Mutating a nanobody against a DUF3618 domain-containing protein

The target, a DUF3618 domain-containing protein: MGDSKLNKKGLADLEKNIRQELKKAEAEANKAAGRETTPEAKARVFARVLRSHGVEDVNEAELRRKFSG

The starting nanobody binder, numbered sequentially along its chain: QVQLQESGGGLVMTGGSLRLSCAVSGRTSSLLGVAWFRQAPGKEREFVSGMRLAGGSTYSADSVKDRFTISRDKTKNTVYLQMNSLKPEDTAVYYCAAQSGKGRPFSTRSYFYSYWGQGTQVTVSS

Predicted starting complex, target first:
């Protein structure tokens, strides 16, 4: 009983910490994108900031869609 | 590579139900998860519900978590979205998307999804 419960909680806590670090990286990326004027530049800078935090496999086409409103 | 194809959309009355299907083909072993997104006219694309393919954990947006259920049939490589108690605000084009990438947690952000279907229209009338 206890081992399964502790393992599930430990994994949940680890995943929460990873999501929190990603949220911080996204906040920095949004701030950098805010300094750019075109959707293309916003997407490029956003992705670059995420990659500098070790976040890979970012879909820049979806970022351009998001920034195009 | 990976291909996704949605089906099951249509017109339904408020309070009704629909089941969407997403057929997943290609190199599925590299996928972390599959999710449904939707986009209503004039609105941004938003996360609806998704699941991690390893272990089967599911995630749903608060606005749908009591009404929509995501599930998977591994033998058919198909992911389903069961939509119950539908409301007019659920009207949208629904997209199936797949996330790849090792070492990253399952995400609700569209820009972490590399593969997308063409979408299926769901219209809920009053």
């Amino acid at each position: 009983m206890g081992d399964s419960k502790l393992n599930k909680k430990g994994l949940a806590d680890l995943e929460k910490n990873i999501r929190q670090e990603l949220k911080k990286a996204e906040a920095e990326a949004n701030k950098a994108a805010g300094r750019e004027t075109t959707p293309e530049a916003k997407a490029r800078v956003f992705a670059r900031v995420l990659r500098s935090h070790g976040v890979e496999d970012v879909n820049e086409a979806e970022l351009r869609r998001k920034f195009s409103g | 590579q990976v291909q996704l194809q949605e089906s099951g959309g249509g017109l339904v009355m408020t309070g009704g139900s629909l089941r969407l299907s997403c057929a997943v083909s290609g190199r599925t072993s590299s996928l972390l998860g599959v999710a449904w997104f939707r986009q209503a006219p004039g609105k941004e694309r938003e996360f609806v519900s998704g699941m991690r393919l390893a272990g089967g954990s599911t995630y749903s947006a608060d606005s749908v978590k009591d009404r929509f259920t995501i599930s998977r049939d591994k033998t058919k490589n198909t992911v389903y979205l069961q939509m119950n108690s539908l409301k007019p605000e659920d009207t949208a084009v629904y997209y199936c998307a797949a996330q790849s990438g090792k070492g990253r947690p399952f995400s609700t952000r569209s820009y972490f999804y590399s593969y997308w279907g063409q979408g299926t229209q769901v219209t809920v009338s009053s």

All structures and binding outcomes here are computed predictions rather than measurements.

Would mutating the binder's Arg109 to Tyr, Ser110 to Met and Phe112 to Tyr disrupt binding? Yes, predicted binding is severely disrupted. In the starting design, Arg109 of the CDR3 loop forms a salt bridge with target Glu26, Ser110 grazes target Glu62, and Phe112 rests on the target's hydrophobic Leu50, Val55 and Val58. The variant has no reliable pose, so the damage cannot be traced to one mutation.

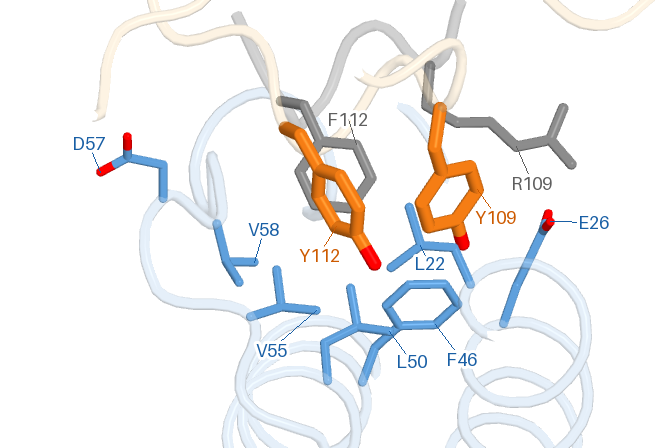
Phe112 to Tyr and Arg109 to Tyr near target Glu26, Leu50 and Val55, with old side chains gray, new ones orange and target residues blue. Each close-up shows one of several predicted models, with close polar atoms joined by dashes; the text follows the consensus of the predictions, so the two can differ.

What's the binding outcome of Pro105 to Gln with Phe112 to Ser? No meaningful shift is predicted, and the starting design stays. Both CDR3 positions give up hydrophobic packing, including Pro105's on target Ile18. However, binder Tyr111 picks up target Leu50 and binder Ser110 gains a hydrogen bond to target Glu62, which may compensate.

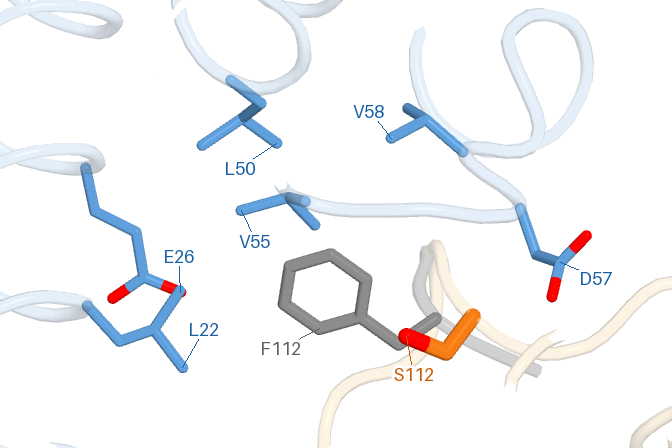
Phe112 to Ser, with target Leu50, Val55, Asp57 and Val58.

How do Tyr59 to Arg, Arg109 to Lys and Tyr111 to Asn change affinity? They probably lower it sharply, and no dependable pose emerges. Tyr59, in CDR2, only brushes target Glu15, and Lys keeps the charge at 109. The likeliest cause is therefore losing Tyr111, which packs against target Phe46, Leu63 and Lys66 and hydrogen-bonds to target Glu26. Asn is small and polar for such a site.

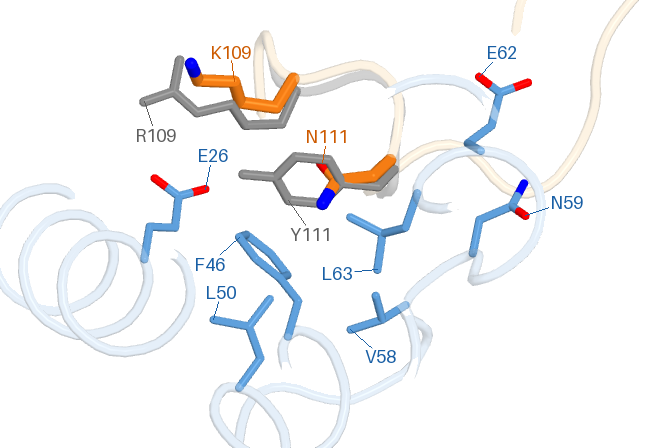
Tyr111 to Asn and Arg109 to Lys, overlaid on the earlier pose beside target Glu26, Phe46 and Leu63.

Would you keep or drop the variant with Tyr59 to Trp, Ser110 to Val and Tyr111 to Phe? Drop it; predicted binding suffers badly. Phe keeps the ring but lacks the hydroxyl for bonding to target Glu26, and Val puts a nonpolar group beside target Glu62. Either could matter, as could the bulkier Trp, but there is no trustworthy pose to tell them apart.

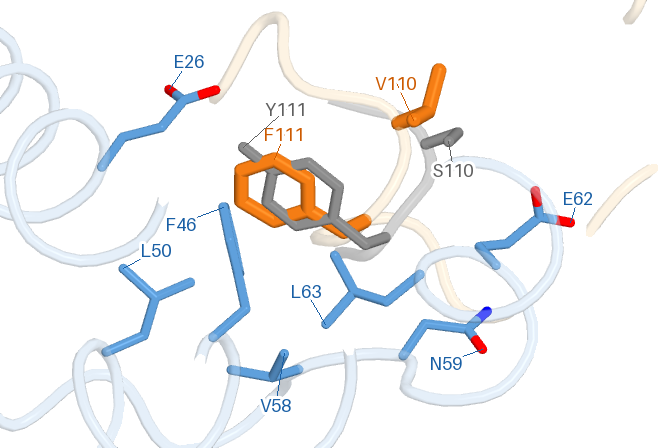
Tyr111 to Phe and Ser110 to Val, with target Glu26, Phe46, Glu62 and Leu63.

Is binding stronger or weaker with Arg109 to Gln and Phe112 to Tyr? Stronger, by prediction, and this becomes the best design so far. Gln109 gives up the salt bridge to target Glu26, and binder Tyr111 loses its hydrogen bond there. Tyr112 takes over, hydrogen-bonding to Glu26 while still packing on target Leu50, and binder Ser110 bonds to target Glu62. Tyrosine seems suited to a spot where a hydrophobic patch meets an acid. Its presence in the first variant evidently did not rule out binding by itself.

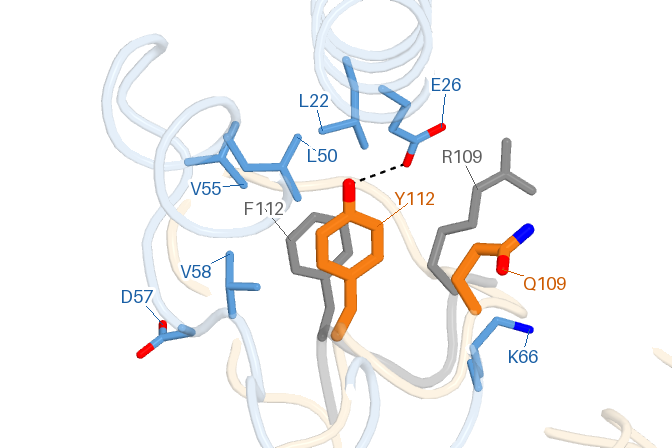
Phe112 to Tyr and Arg109 to Gln, with target Leu22, Glu26 and Leu50.

What is the expected affinity change for Lys102 to Ser, Gly103 to Gln and Phe106 to Ile? None to speak of, so these CDR3 mutations are set aside. The original residues hardly engage the target. Ile106 adds a backbone hydrogen bond to target Arg19, and binder Glu44 pairs with target Lys66, but binder Arg52 loses its salt bridge to target Glu15. Gains and losses may simply cancel.

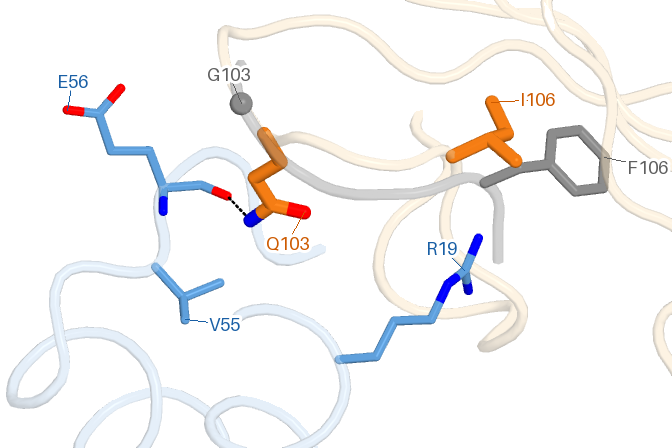
Phe106 to Ile and Gly103 to Gln, with target Arg19, Val55 and Glu56.

Would Lys102 to Arg, Tyr111 to Pro and Tyr112 to Asn disrupt binding? Yes, drastically in the prediction, which finds no convincing pose. Lys102 has no lasting contact to lose, but both aromatic rings leave the target's hydrophobic patch. Proline also lacks an amide hydrogen, which could upset the backbone pairing between binder position 111 and target Asn59.

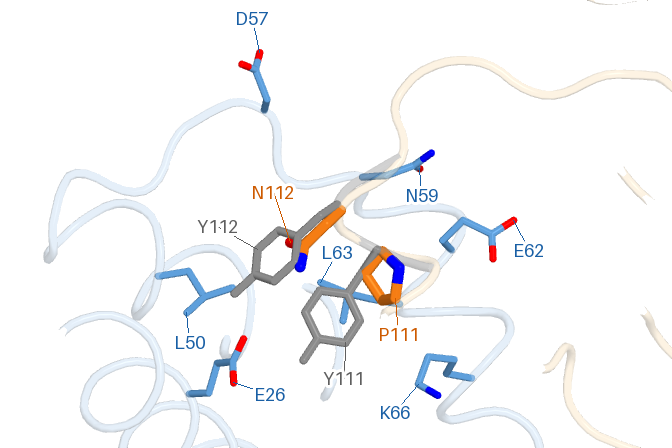
Tyr111 to Pro and Tyr112 to Asn, overlaid on the earlier pose beside target Glu26, Leu50, Asn59 and Leu63.

What's the binding outcome of Ser100 to Lys, Phe106 to Glu and Ser110 to Asn? A predicted reduction. Two glancing CDR3 contacts become salt bridges, Lys100 with target Asp57 and Glu106 with target Arg19, and Asn110 keeps the hydrogen bond to target Glu62. The contacts look favorable and do not explain the decline.

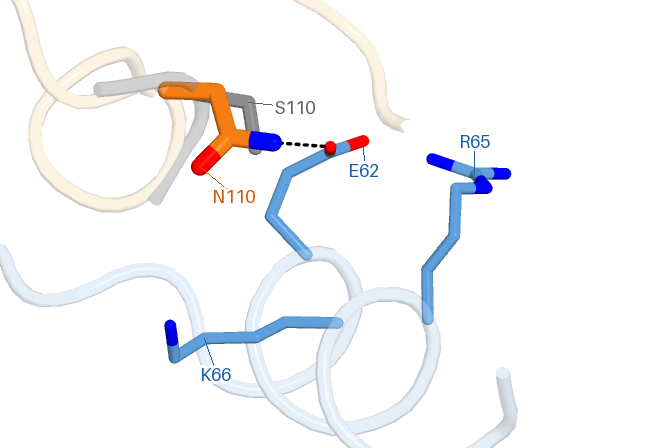
Ser110 to Asn, with target Glu62, Arg65 and Lys66.

How do Lys102 to Gln, Pro105 to Asp and Phe106 to Trp change affinity? They probably lower it. Pro105 lies against Glu15, Ile18 and Arg19 of a target helix, whereas Asp105 reaches only Arg19, forming a salt bridge. Gln102 and Trp106 contribute little, and binder Arg52 loses target Glu15. The new charge pair may be poor payment for the lost packing.

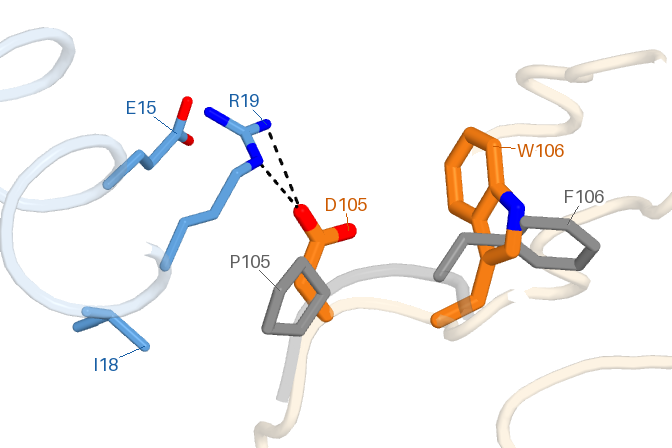
Pro105 to Asp and Phe106 to Trp, with target Glu15, Ile18 and Arg19.

Would you keep or drop Ser100 to Arg, Lys102 to Ser and Gly103 to Gln? Keep them; predicted binding improves, making this the best design so far. Where Ser100 just grazed Asp57 in the target's acidic loop, Arg100 packs against it and forms a salt bridge. Binder Tyr112 also gains target Val55, while Ser102 and Gln103 touch little. Arg100 is a plausible contributor, though it is not tested alone, and Lys made the same bridge in a variant that fared worse.

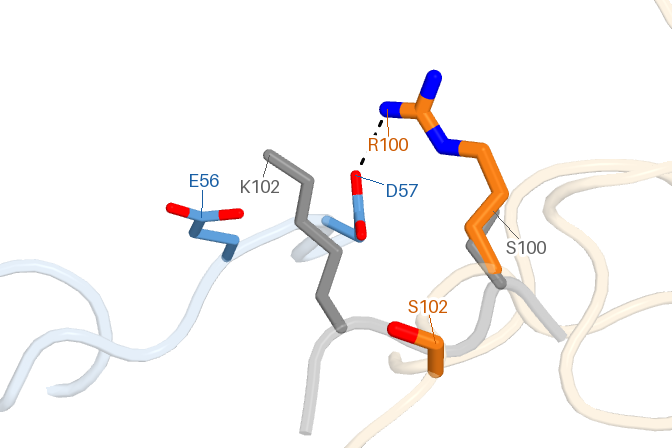
Ser100 to Arg and Lys102 to Ser, with target Glu56 and Asp57.

Is binding stronger or weaker with Gly101 to Asn, Arg104 to Asn and Ser114 to Arg? Neither; it is predicted to be about equal, and the mutations are not kept. Asn101 makes no lasting contact, and Asn104 loses arginine's hydrogen bond to the backbone of target Glu56. Arg114, unlike the barely engaged serine, bridges to target Asp57 and bonds to the backbone of target Val58, perhaps trading one hold on this loop for another.

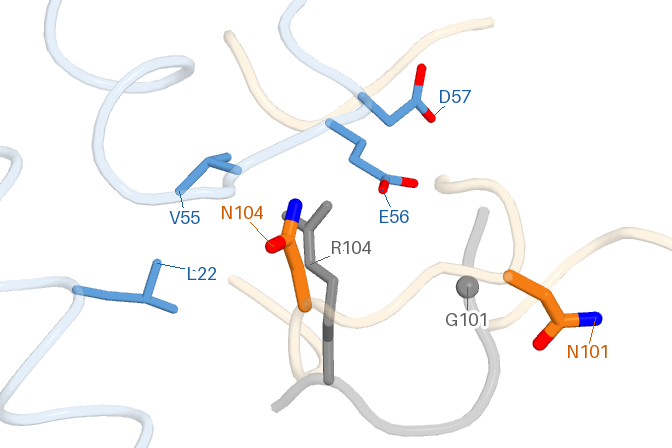
Arg104 to Asn and Gly101 to Asn, with target Val55, Glu56 and Asp57.

What is the expected affinity change for Arg104 to Tyr, Ser110 to Asp and Tyr111 to Phe? A large decrease. Tyr104 swaps the backbone bond to target Glu56 for packing on target Val55. Asp110 loses serine's hydrogen bond to target Glu62 and puts one acid near another, a likely liability. Phe111 retains most of tyrosine's contacts but leaves target Lys66, and binder Tyr112 slips off target Leu50.

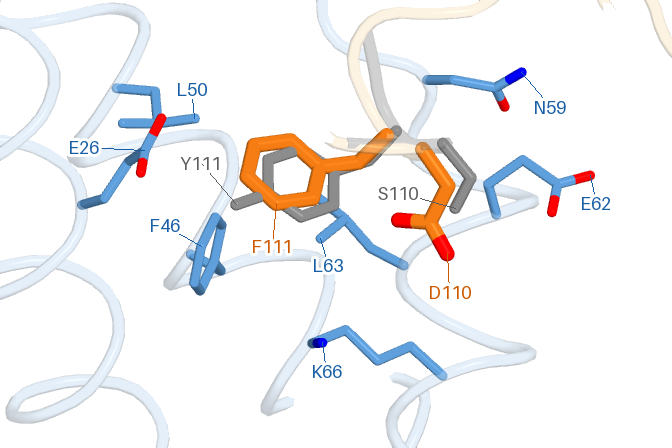
Tyr111 to Phe and Ser110 to Asp, with target Phe46, Leu50, Glu62 and Lys66.

Would Tyr112 to Leu with Ser114 to Asn disrupt binding? Yes, predicted binding weakens. Leu112 touches target Val58 but abandons Glu26, Leu50 and Val55. Asn114 gains a bond to the backbone of target Asp57, and binder Tyr111 recovers its bond to Glu26, apparently without making up the loss. Ser112 was tolerated earlier, but binder Arg109 was then present to pair with Glu26.

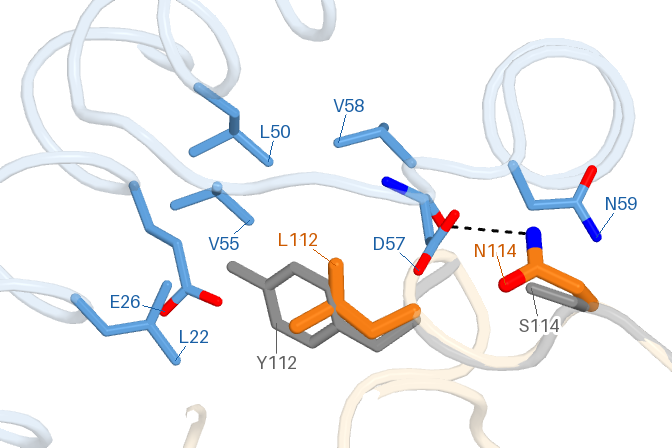
Tyr112 to Leu and Ser114 to Asn, with target Glu26, Leu50, Asp57 and Val58.

What's the binding outcome of Gly101 to Lys, Pro105 to Val and Phe106 to Ile? A predicted improvement, giving a new best design so far. Val105 keeps proline's packing on target Glu15, Ile18 and Arg19, though not Leu22. Ile106 keeps a backbone bond to Arg19, and Lys101 has no stable partner. The gains lie elsewhere: binder Ser102 engages target Glu56 and Asp57, and framework Glu44 pairs with target Lys66, although binder Arg104 loses its bond to Glu56. Replacing glycine and proline may let CDR3 settle differently.

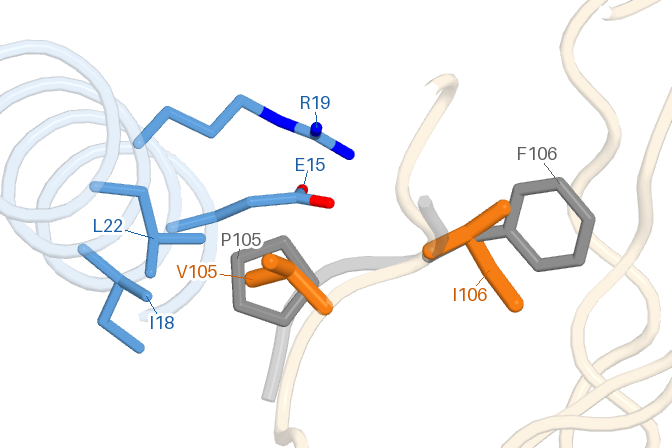
Pro105 to Val and Phe106 to Ile, with target Glu15, Ile18, Arg19 and Leu22.

How do Ser110 to Met and Tyr112 to Leu change affinity? They probably lower it. Met110 leans on target Lys66 instead of bonding to Glu62, and the salt bridge from binder Glu44 to Lys66 disappears. Leu112 finds target Leu22 but again gives up tyrosine's contacts with Glu26, Leu50 and Val55. Both mutations remove a hydroxyl that served a target acid, which may explain the decline.

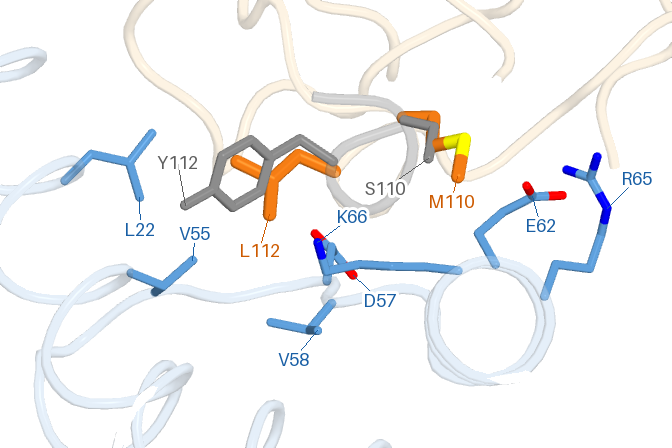
Tyr112 to Leu and Ser110 to Met, with target Leu22, Val55, Glu62 and Lys66.

Would you keep or drop Arg52 to Asn with Tyr113 to Leu? Drop it; predicted binding suffers greatly, and no credible pose remains. Arg52, in CDR2, by now only skims target Glu15, and Tyr113 bonds to target Asn59 through its backbone. These contacts do not explain so large a loss; either side chain might support the shape of CDR3.

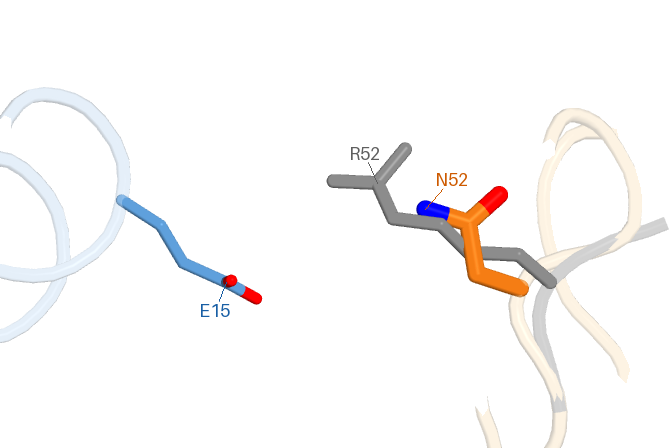
Arg52 to Asn, overlaid on the earlier pose beside target Glu15.

Is binding stronger or weaker with Arg52 to Thr, Tyr111 to Val and Tyr113 to Phe? Much weaker in the prediction, again without a reliable pose. Valine is probably too short to span target Phe46, Leu50, Leu63 and Lys66 as Tyr111 does. Yet positions 52 and 113 also changed in the previous variant, so Val111 need not be the only cause.

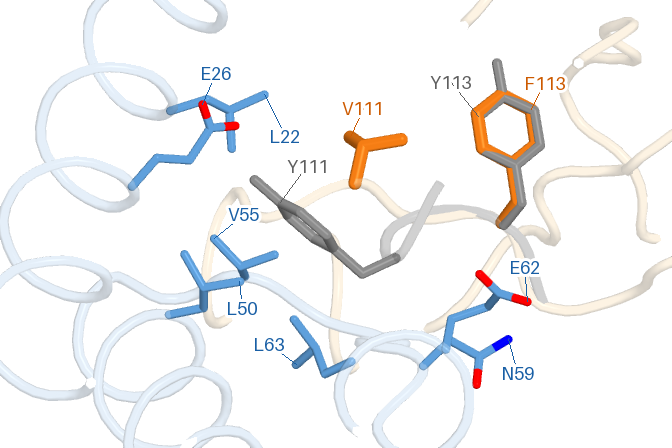
Tyr111 to Val and Tyr113 to Phe, overlaid on the earlier pose beside target Leu50, Asn59 and Leu63.

What is the expected affinity change for Ser102 to Asp, Val105 to Ile and Tyr113 to Ile? A steep decrease. Asp102 replaces serine's hydrogen bond to target Asp57 with a negative charge close to both Glu56 and Asp57, so repulsion is a likely cause. Ile105 extends its packing to target Leu22, and Ile113 keeps the backbone bond to target Asn59, though losing that ring may still matter. Binder Ser110 also lets go of target Glu62.

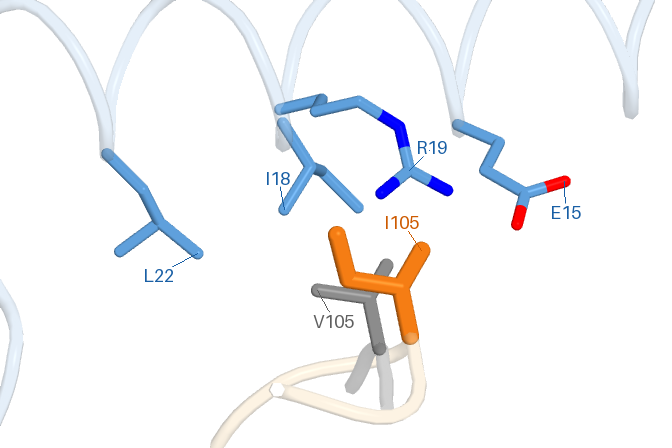
Val105 to Ile, with target Glu15, Ile18, Arg19 and Leu22.

The best design overall carries Ser100 to Arg, Gly101 to Lys, Lys102 to Ser, Gly103 to Gln, Pro105 to Val, Phe106 to Ile, Arg109 to Gln and Phe112 to Tyr. It is predicted to bind far better than the starting design, with a confidently modelled interface.

Its sequence is: QVQLQESGGGLVMTGGSLRLSCAVSGRTSSLLGVAWFRQAPGKEREFVSGMRLAGGSTYSADSVKDRFTISRDKTKNTVYLQMNSLKPEDTAVYYCAAQRKSQRVISTQSYYYSYWGQGTQVTVSS

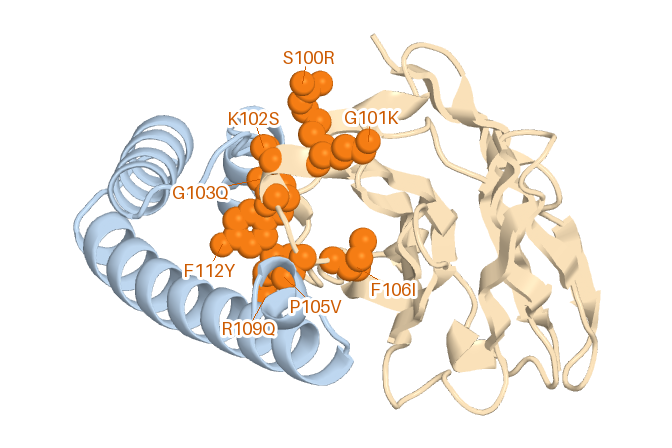
The final complex, with the target pale blue, the binder pale orange and side chains that differ from the start as orange spheres.

What does this target want from a binder? The predictions favor a CDR3 that covers the target's Phe46, Leu50, Val55 and Leu63 with Tyr111 and Tyr112, the latter also bonding to target Glu26. They favor backbone bonds from binder positions 111 and 113 to target Asn59, and a small hydrogen-bonding Ser110 beside target Glu62. The target's acidic Glu56 and Asp57 suit positive or neutral polar partners, here Arg100, Ser102 and Gln103, while its helix around Ile18 suits compact nonpolar packing from Val105. From the framework, Glu44 pairs with target Lys66, and Arg45 and Trp116 meet target Glu62.

The predictions disfavor acids at binder positions 102 and 110, and leucine at 112. Every variant replacing Ser110, Tyr111 or Tyr113 fares worse, although always alongside other mutations. Extra salt bridges are no guarantee: both variants that add an acid opposite target Arg19 form the bridge and still lose predicted affinity.